Q: Near the end of this target's chain sits a tyrosine, with an aromatic ring and a hydroxyl on one side chain, and both antibody chains reach it. The target is a FeoA family protein from Methanococcales. Structures and binding effects alike are computed here, not measured.

Target sequence: MESLSNKSPGTYTVLNMNGDFKKLCELGIRIGSKITIISSNIDPMIIRVGNSKIAIGKEIANYILVE

Starting antibody, heavy and light: VH: QVQLQQSGAEVKKPGSSVKVSCKASGGSFSKRVSSWVRQAPGQGLEWMGGILPILELANYAQKFQGRVTITADESTSTAYMELSSLRSEDTAVYYCAQSLGSSYNFGYWGKGTLVTVSS VL: SYVLTQPPSASGTPGQRVAISCSGSNSNIGKNNVHWYQQLPGAAPKLLIYSNNKRPSGVPDRFSGSNSGTSASLAISRLQSEDEADYYCAAFDISLMSLVFGGGTKVTVL

Structure prediction before any mutation:
Amino acid sequence: MESLSNKSPGTYTVLNMNGDFKKLCELGIRIGSKITIISSNIDPMIIRVGNSKIAIGKEIANYILVE
Amino acid sequence: QVQLQQSGAEVKKPGSSVKVSCKASGGSFSKRVSSWVRQAPGQGLEWMGGILPILELANYAQKFQGRVTITADESTSTAYMELSSLRSEDTAVYYCAQSLGSSYNFGYWGKGTLVTVSS
Amino acid sequence: SYVLTQPPSASGTPGQRVAISCSGSNSNIGKNNVHWYQQLPGAAPKLLIYSNNKRPSGVPDRFSGSNSGTSASLAISRLQSEDEADYYCAAFDISLMSLVFGGGTKVTVL
């Protein structure tokens, strides 16, 4: 179980979200969902959730744990 | 560029609640983390929690979990912090701060709101 | 005690270099960026350095930040009387899932 902020580009399974991620939940993301990292060499990192691309700072990405 | 206007000073009794507002001028409110940082007299800075409106993500420091609620109203570009079950130890200046983006680098600060808790 | 440890004070004369340490751990500085804040007497904090070593617009180049391992340092070169202030480091801590501030360092210009 690692923080999303520590991962290279690729697709990962969400194991936990520490906090109220209301917008991600509205997009259907929950424990067991897939999140794709498009770019993580630069802060903020770029992730894809469904058809949406979201810029998320690496500090904030620590609230999402993946495998 | 970004300017933060906080609500005025408050005097509160122990056991009550306080709600402090922070209205932002300037763009990109939904993409910035709005945080609350307090400073008791003669003491250092203490992060209480923050909100990232674009994700509707609110997080709190463990010490304040259960007593603090942080919300944002994107239509008015305003963040709020409500602290309940006030004690005399909660007497402090409460700063709102906004990050440069979706991180915790607080580039913009309000002037602070003094909350005094006394019987 | 503080998760991030700073010396309580530091001093120098005008023109000198002053360095302020910030000691943390693998759960904070070892994995996350460090930010530095200046707080002048009676004022709100001001972002001085972000993401370890970057200066916001308007911050003089005599302020610099650096990191090594689980520690960070703020250096003030060509110390001036207006640099007399409190300085705080901050970093996200993954064990606490929270931003943490150091205890602050009061810089006195002699």

What surrounds that tyrosine?

A: It is Tyr63, on a helical stretch with Glu59, Ile60 and Asn62. Beside it lie a strand with Ile54 and Ile56 and a loop running from Asn18 to Phe21. The starting antibody is the first template, and a mutant replaces it only if predicted to be better. Numbers run sequentially along each chain.

Q: Take heavy L57H, heavy S102V and light I94N together. Heavy Leu57, in CDR-H2, packs against the target's Gly19 and Phe21. Heavy Ser102, in CDR-H3, uses its side chain to hydrogen-bond the backbone of Gly57, and light Ile94, in CDR-L3, lies against Asn62. How does the mutant fare?

A: It is strongly disfavored by the calculation, so the template stays. The model finds no reliable placement, leaving no new contacts to read. Valine cannot replace serine's hydrogen bond, which may contribute, but the three substitutions are not separated.

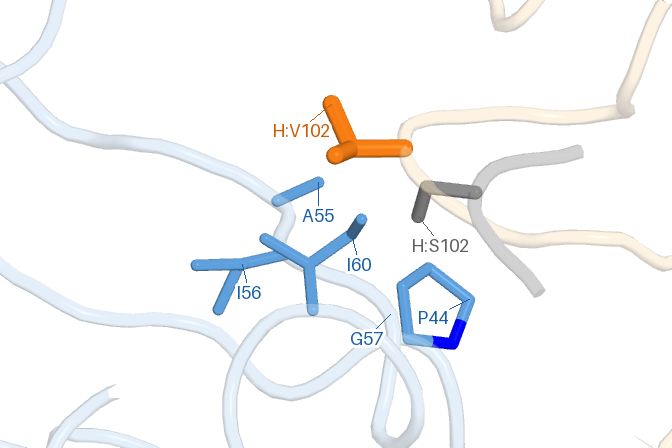
Heavy S102V near the target's Pro44, Ala55, Ile56, Gly57 and Ile60, with the old side chain gray, the new one orange and the target's residues blue. Each close-up shows one of several predicted models, with close polar atoms joined by dashes; only those that persist from model to model count as bonds in the text.

Q: What about heavy L55Y with light F92Y and light I94V? Heavy Leu55, in CDR-H2, pairs backbone to backbone with the target's Lys23 and packs on Ile54 and Ile56. Light Phe92, in CDR-L3, covers Asn62 and Tyr63, while light Ile94 touches Asn62.

A: This mutant is far inferior by the score, and the template is unchanged. Its interface is not predicted with confidence. Tyrosine is bulkier and more polar than leucine, perhaps a poorer match for two isoleucines.

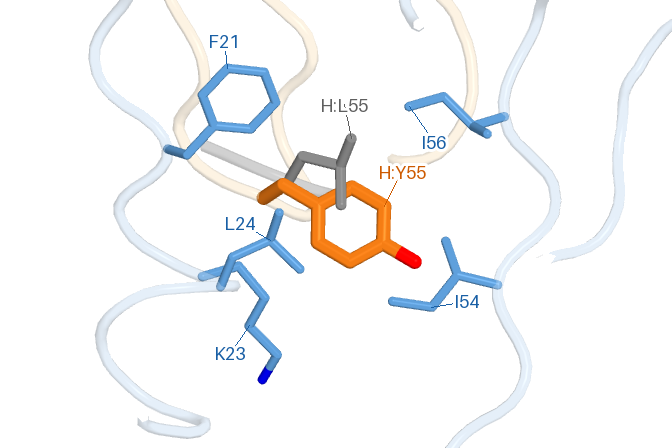
Heavy L55Y laid onto the earlier design's pose, with the target's Phe21, Lys23, Leu24, Ile54 and Ile56.

Q: Next come heavy S102Y, heavy Y104E and light S98T. Ser102 holds the backbone of the target's Gly57. Heavy Tyr104, in CDR-H3, hydrogen-bonds Glu59 through its own backbone, packs on Glu59, Ile60 and Tyr63, and also hydrogen-bonds Tyr63. Light Ser98, in CDR-L3, only grazes Tyr63.

A: The prediction is highly deleterious, and the template stands. No trustworthy pose emerges. A likely problem is charge: Glu104 would bring a second negative group close to the target's Glu59.

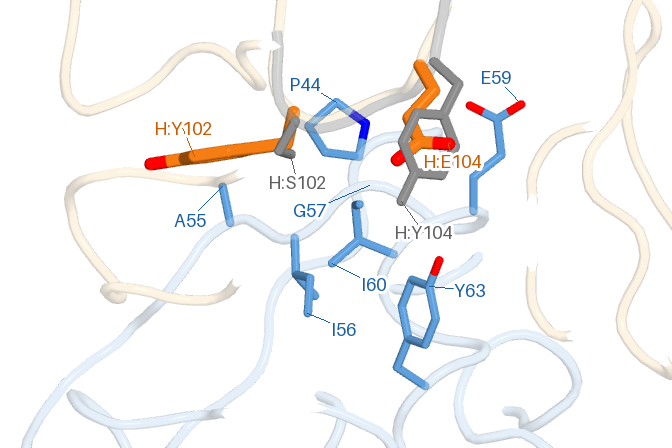
Heavy S102Y and Y104E laid onto the earlier design's pose, with the target's Pro44, Ala55, Ile56, Gly57, Glu59, Ile60 and Tyr63.

Q: And heavy L57T, light F92Y and light M97N? Leu57 meets the target's Gly19 and Phe21, and Phe92 meets Asn62 and Tyr63. Light Met97, in CDR-L3, packs on Asn18, Asn62 and Tyr63, with a backbone hydrogen bond to Tyr63.

A: Again the template holds, because the mutant is heavily disfavored by the calculation. Its contacts cannot be assigned. All three substitutions make the surface more polar, which could weaken packing around Phe21 and Tyr63.

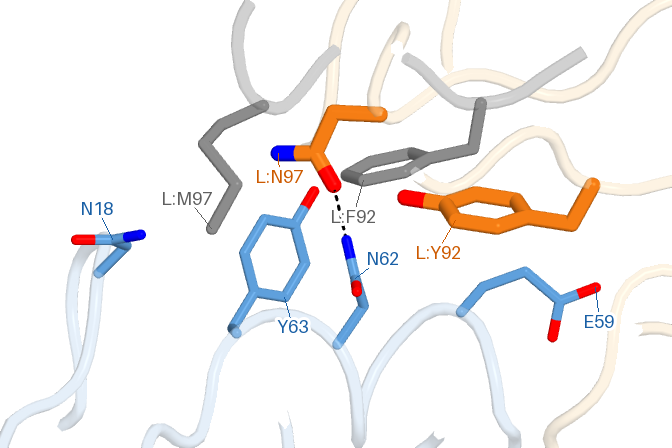
Light M97N and F92Y, with the target's Asn18, Glu59, Asn62 and Tyr63.

Q: Consider heavy L52M, heavy Y104N and light F92W. Heavy Leu52, in CDR-H2, has no steady contact with the target. Tyr104 works on Glu59, Ile60 and Tyr63, and Phe92 on Asn62 and Tyr63.

A: By the score it is far inferior, and nothing is carried forward. The binding pose is too uncertain to interpret. Asparagine lacks tyrosine's aromatic ring, a plausible loss beside Ile60 and Tyr63.

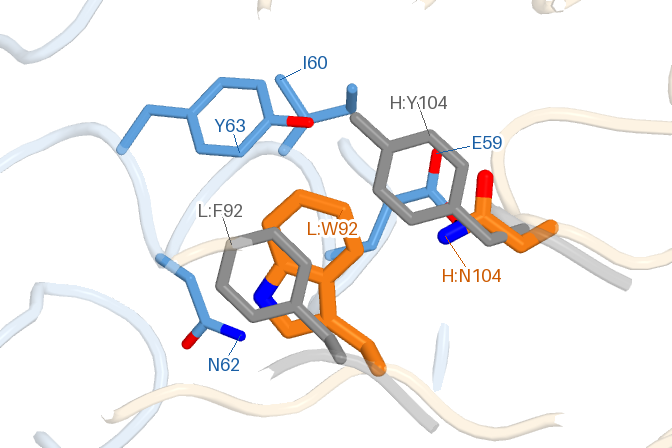
Heavy Y104N and light F92W, with the target's Glu59, Ile60, Asn62 and Tyr63.

Q: Now heavy L57H, heavy A58T and light I94N. Leu57 packs on the target's Gly19 and Phe21, heavy Ala58, in CDR-H2, lightly brushes Gly19 and Asp20, and Ile94 rests on Asn62.

A: This mutant is predicted to be highly beneficial and becomes the template, carrying all three substitutions. His57 packs on Asp20, Phe21 and Tyr63, Thr58 pairs backbone to backbone with Asp20, and Asn94 hydrogen-bonds Asn62. Heavy Asn59's side chain shifts its hydrogen bond from the backbone of Asn18 to that of Gly19. Histidine and asparagine suit polar neighbors, a possible reason, but the gain belongs to the set.

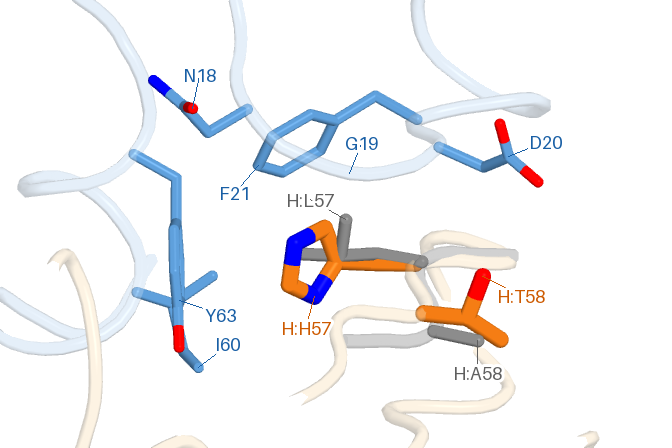
Heavy L57H and A58T, with the target's Asn18, Gly19, Asp20, Phe21, Ile60 and Tyr63.

Q: From this template, try heavy T58S, light H35K and light F92L. Thr58 pairs with the target's Asp20, light His35, in CDR-L1, hydrogen-bonds Glu59, and Phe92 covers Asn62 and Tyr63.

A: The calculation strongly disfavors it, so the template remains. Ser58 keeps the backbone pairing and Lys35 forms a salt bridge with Glu59, yet Leu92 touches only Glu59. Ser102 also loses Gly57. Losing the aromatic ring at 92 may cost more than the new charge pair returns.

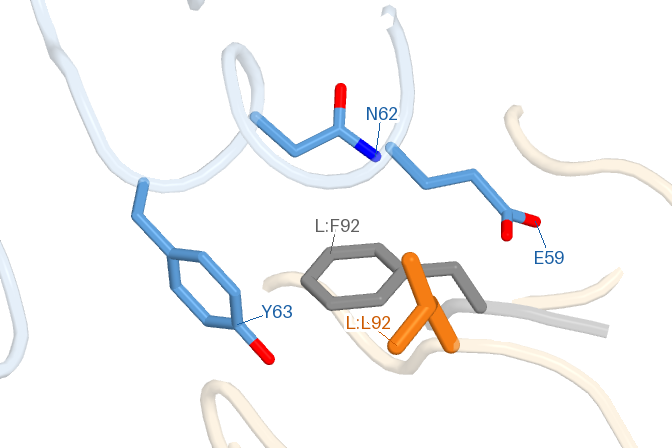
Light F92L, with the target's Glu59, Asn62 and Tyr63.

Q: What happens with heavy Y104V and light N32Y? Tyr104 engages the target's Glu59, Ile60 and Tyr63, and light Asn32, in CDR-L1, hydrogen-bonds Asn62.

A: The pair is predicted to be severely deleterious and is dropped. No dependable contacts can be described. Valine is smaller than tyrosine and has no hydroxyl, so it probably cannot cover the same mixed surface.

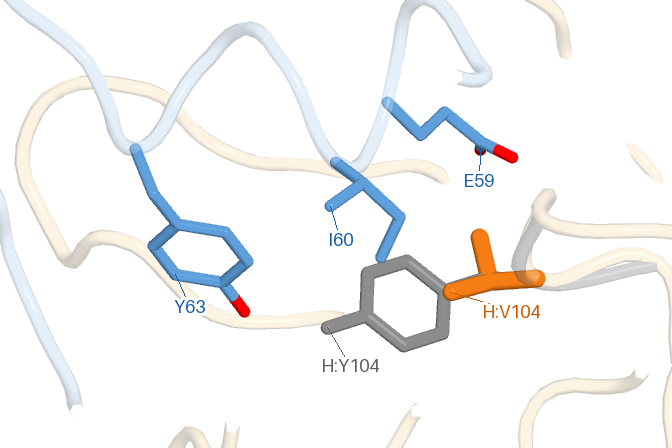
Heavy Y104V laid onto the earlier design's pose, with the target's Glu59, Ile60 and Tyr63.

Q: How about heavy L55Y, heavy S102A and light M97L? In this template Leu55 pairs with the target's Lys23 and packs on Ile56, Ser102 holds the backbone of Gly57, and Met97 packs on Asn18, Tyr63 and Leu65.

A: It ranks far inferior by the score, leaving the template alone. The modelled complex is not settled. Alanine removes the hydroxyl behind the Gly57 hydrogen bond, one likely cost among three changes.

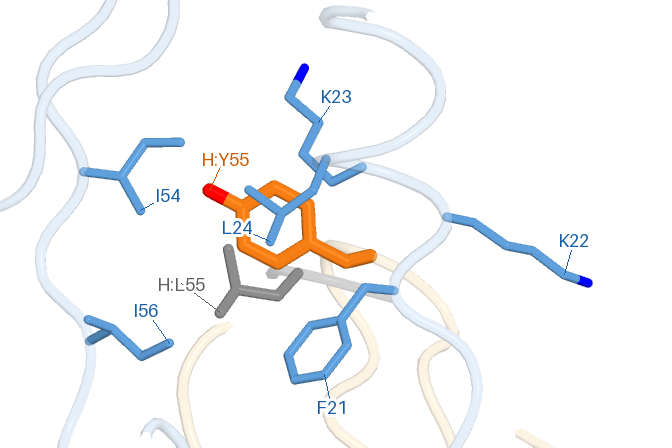
Heavy L55Y laid onto the earlier design's pose, with the target's Phe21, Lys22, Lys23, Leu24, Ile54 and Ile56.

Q: Suppose both changes stay aromatic: heavy L55F and heavy Y104W. Leu55 sits by the target's Lys23 and Ile56, and Tyr104 by Glu59, Ile60 and Tyr63.

A: The template survives, since this mutant is markedly disfavored by the calculation. Where the new rings would settle is unclear. Both are larger than the side chains they replace, so crowding is a reasonable suspicion.

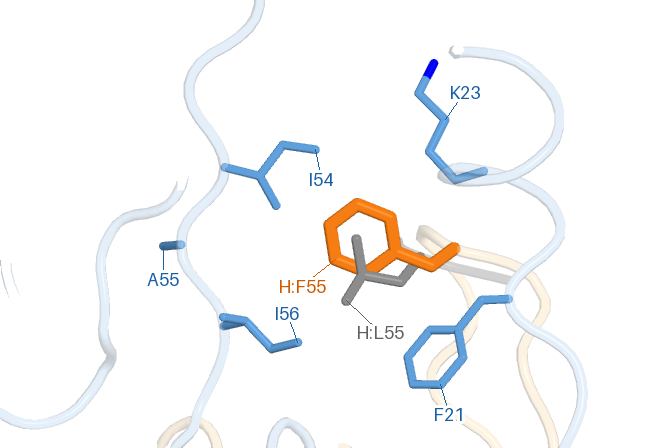
Heavy L55F laid onto the earlier design's pose, with the target's Phe21, Lys23, Ile54, Ala55 and Ile56.

Q: And two histidines, heavy L55H and light F92H? Leu55 packs on the target's Ile56 and pairs with Lys23, while Phe92 packs on Asn62 and Tyr63.

A: A strongly deleterious effect is predicted, and neither substitution is kept. The model gives no firm view of the contacts. Histidine is more polar than leucine or phenylalanine, which may weaken both greasy patches.

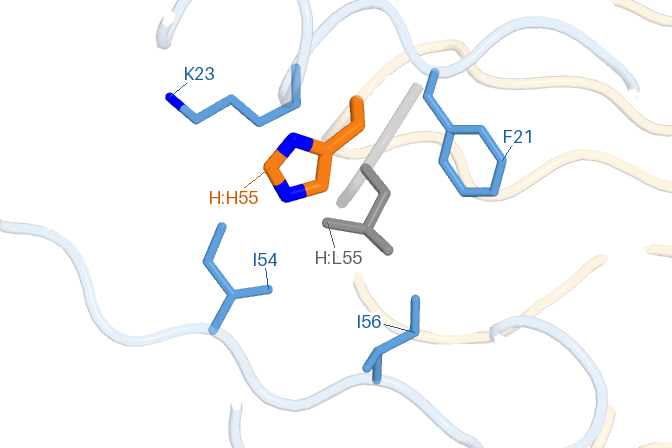
Heavy L55H laid onto the earlier design's pose, with the target's Phe21, Lys23, Ile54 and Ile56.

Q: Next, heavy L55T with light H35N. Leu55 touches the target's Lys23 and Ile56, and His35 hydrogen-bonds Glu59.

A: By the score this mutant is much inferior, and the template continues. Its pose is unreliable. Threonine is shorter and more polar than leucine, so it likely offers Ile56 less apolar surface.

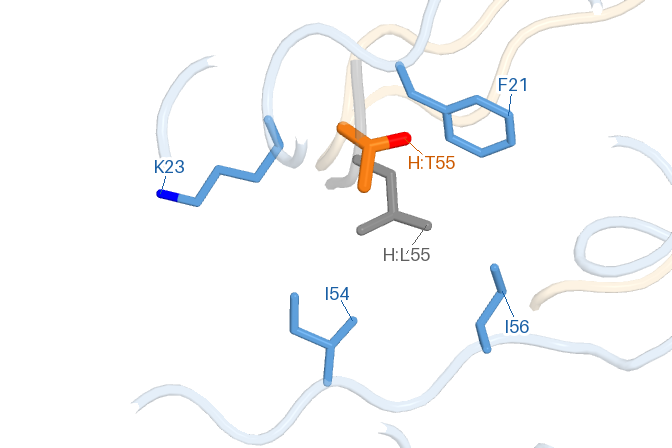
Heavy L55T laid onto the earlier design's pose, with the target's Phe21, Lys23, Ile54 and Ile56.

Q: What do charges do in heavy S103D and heavy Y104R? Heavy Ser103, in CDR-H3, skims the target's Glu59 and Ile60, next to Tyr104's contacts with Glu59, Ile60 and Tyr63.

A: They are predicted to be very harmful together, so the template stays. No new contact can be trusted. Arg104 could attract Glu59, but it gives up an aromatic ring, and Asp103 would add a like charge nearby.

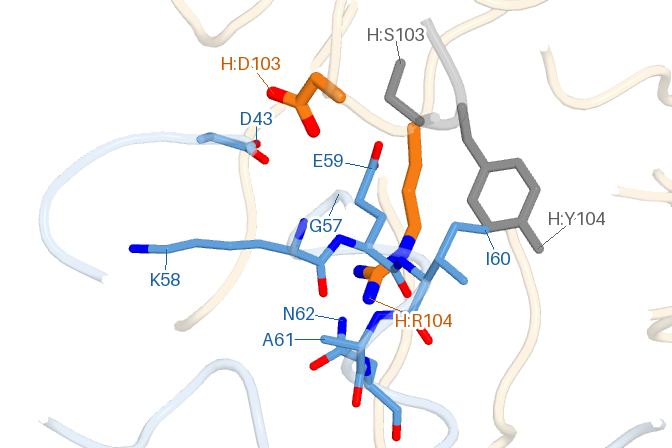
Heavy Y104R and S103D laid onto the earlier design's pose, with the target's Asp43, Gly57, Lys58, Glu59, Ile60, Ala61 and Asn62.

Q: Try heavy L55Y and light H35K. Leu55 meets the target's Lys23 and Ile56, and His35 meets Glu59.

A: The calculation disfavors the mutant by a wide margin, and the template is retained. The interface cannot be resolved. Tyrosine's extra bulk at 55 is again a possible burden, though the lysine changes too.

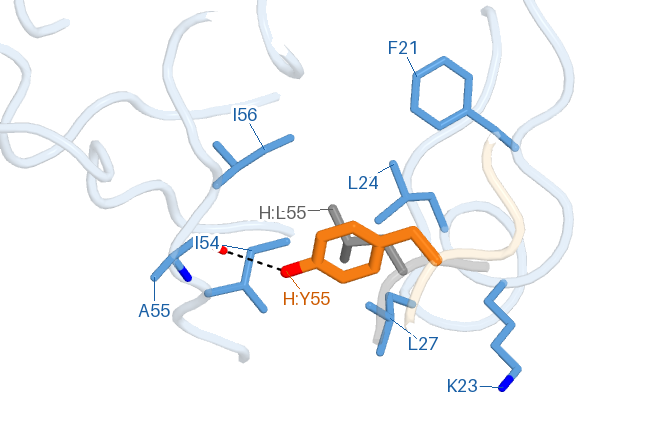
Heavy L55Y, with the target's Phe21, Lys23, Leu24, Leu27, Ile54, Ala55 and Ile56.

Q: Now heavy H57M and heavy T58A. His57 packs on the target's Asp20, Phe21 and Tyr63, and Thr58 pairs with Asp20 through the backbone.

A: The mutant is plainly inferior by the score, and the template stays. Met57 packs on Phe21, Ile60 and Tyr63, and Ala58 keeps its pairing. Asn59 returns from Gly19 to the backbone of Asn18, and light Met97 leaves Leu65. These contacts do not clearly explain the drop.

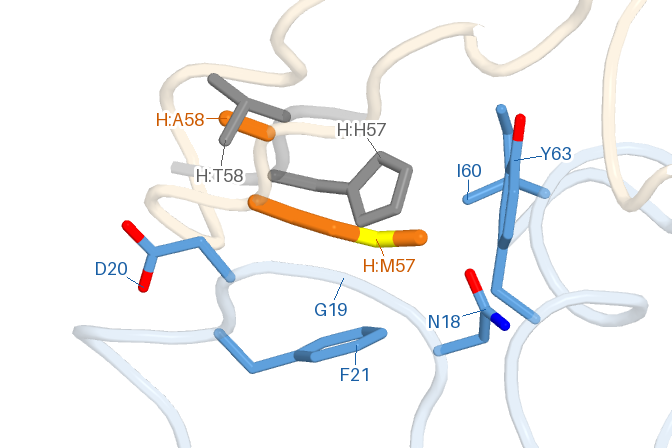
Heavy H57M and T58A, with the target's Asn18, Gly19, Asp20, Phe21, Ile60 and Tyr63.

Q: Then heavy L55Q, heavy S103I and light N33S? Leu55 contacts the target's Lys23 and Ile56, Ser103 skims Glu59 and Ile60, and light Asn33, in CDR-L1, lightly meets Asp43 and Glu59.

A: Strongly deleterious is the prediction, and none of the three is adopted. The new contacts stay undefined. Glutamine puts a polar amide where leucine faced Ile56, a likely mismatch.

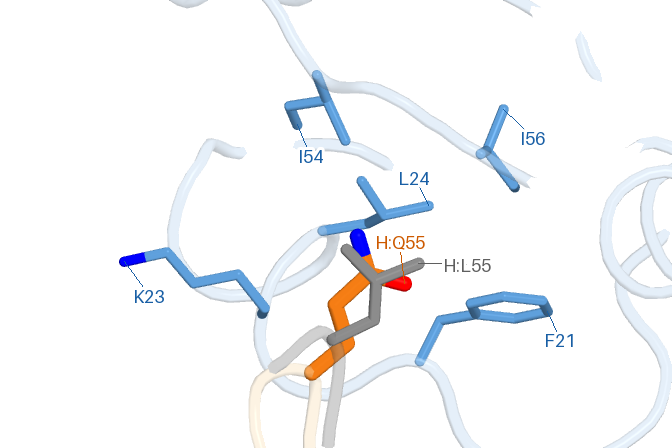
Heavy L55Q laid onto the earlier design's pose, with the target's Phe21, Lys23, Leu24, Ile54 and Ile56.

Q: And heavy H57I with light N94P? His57 packs on the target's Asp20, Phe21 and Tyr63, and Asn94 hydrogen-bonds Asn62.

A: This one is clearly favored by the calculation and becomes the template, with both substitutions kept. Ile57 packs on Phe21 and Ile60, while Pro94 makes no steady contact. Leu55 now packs on Lys23 and Ile54 instead of Ile56. An apolar side chain suits Phe21 and Ile60, but Met57 reached them too, so contact alone does not account for the gain.

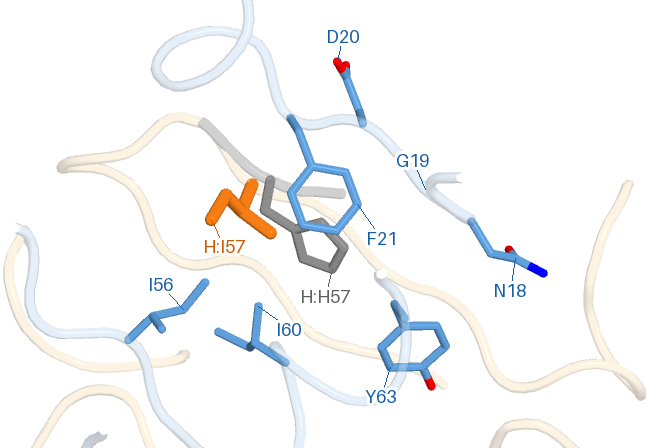
Heavy H57I, with the target's Asn18, Gly19, Asp20, Phe21, Ile56, Ile60 and Tyr63.

Q: Which design is best overall, and how does it compare with the start?

A: The current template, which differs from the start by heavy Ile57, heavy Thr58 and light Pro94. It is predicted to be far superior to the starting antibody.

Best design, heavy and light: VH: QVQLQQSGAEVKKPGSSVKVSCKASGGSFSKRVSSWVRQAPGQGLEWMGGILPILEITNYAQKFQGRVTITADESTSTAYMELSSLRSEDTAVYYCAQSLGSSYNFGYWGKGTLVTVSS VL: SYVLTQPPSASGTPGQRVAISCSGSNSNIGKNNVHWYQQLPGAAPKLLIYSNNKRPSGVPDRFSGSNSGTSASLAISRLQSEDEADYYCAAFDPSLMSLVFGGGTKVTVL

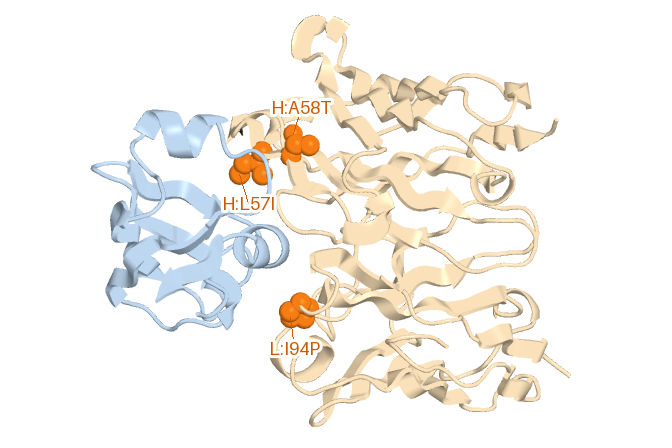
The whole final complex, with the target pale blue, the binder pale orange and the side chains that differ from the start shown as orange spheres.

Q: What, then, does this target want from a binder?

A: The predictions favor leucine at heavy 55, against the target's Lys23 and Ile54. Mutants with tyrosine, phenylalanine, histidine, threonine or glutamine there all fall far behind, though always with other changes. They also favor tyrosine at heavy 104, over Glu59 and Ile60; acidic, basic, amide, small apolar and larger aromatic replacements all appear in failing mutants. Heavy 102 seems to need a small side chain with a hydroxyl, for the backbone of Gly57.

Heavy 57 does best as isoleucine facing Phe21 and Ile60, within the combinations tried. Heavy 58 pairs with Asp20 through its backbone, so threonine's own share is unproven. Heavy Asn59, never varied, holds the loop backbone at Asn18.

On the light chain, keeping His35 for Glu59, Phe92 for Asn62 and Tyr63, and Met97 for Tyr63 is the safer course, though no substitution there is tested alone. Light 94 can apparently do without a contact. What to avoid is polarity or extra bulk at heavy 55, loss of the hydroxyl at heavy 102, and trust in a single new salt bridge to Glu59 to rescue a mutant that loses packing elsewhere.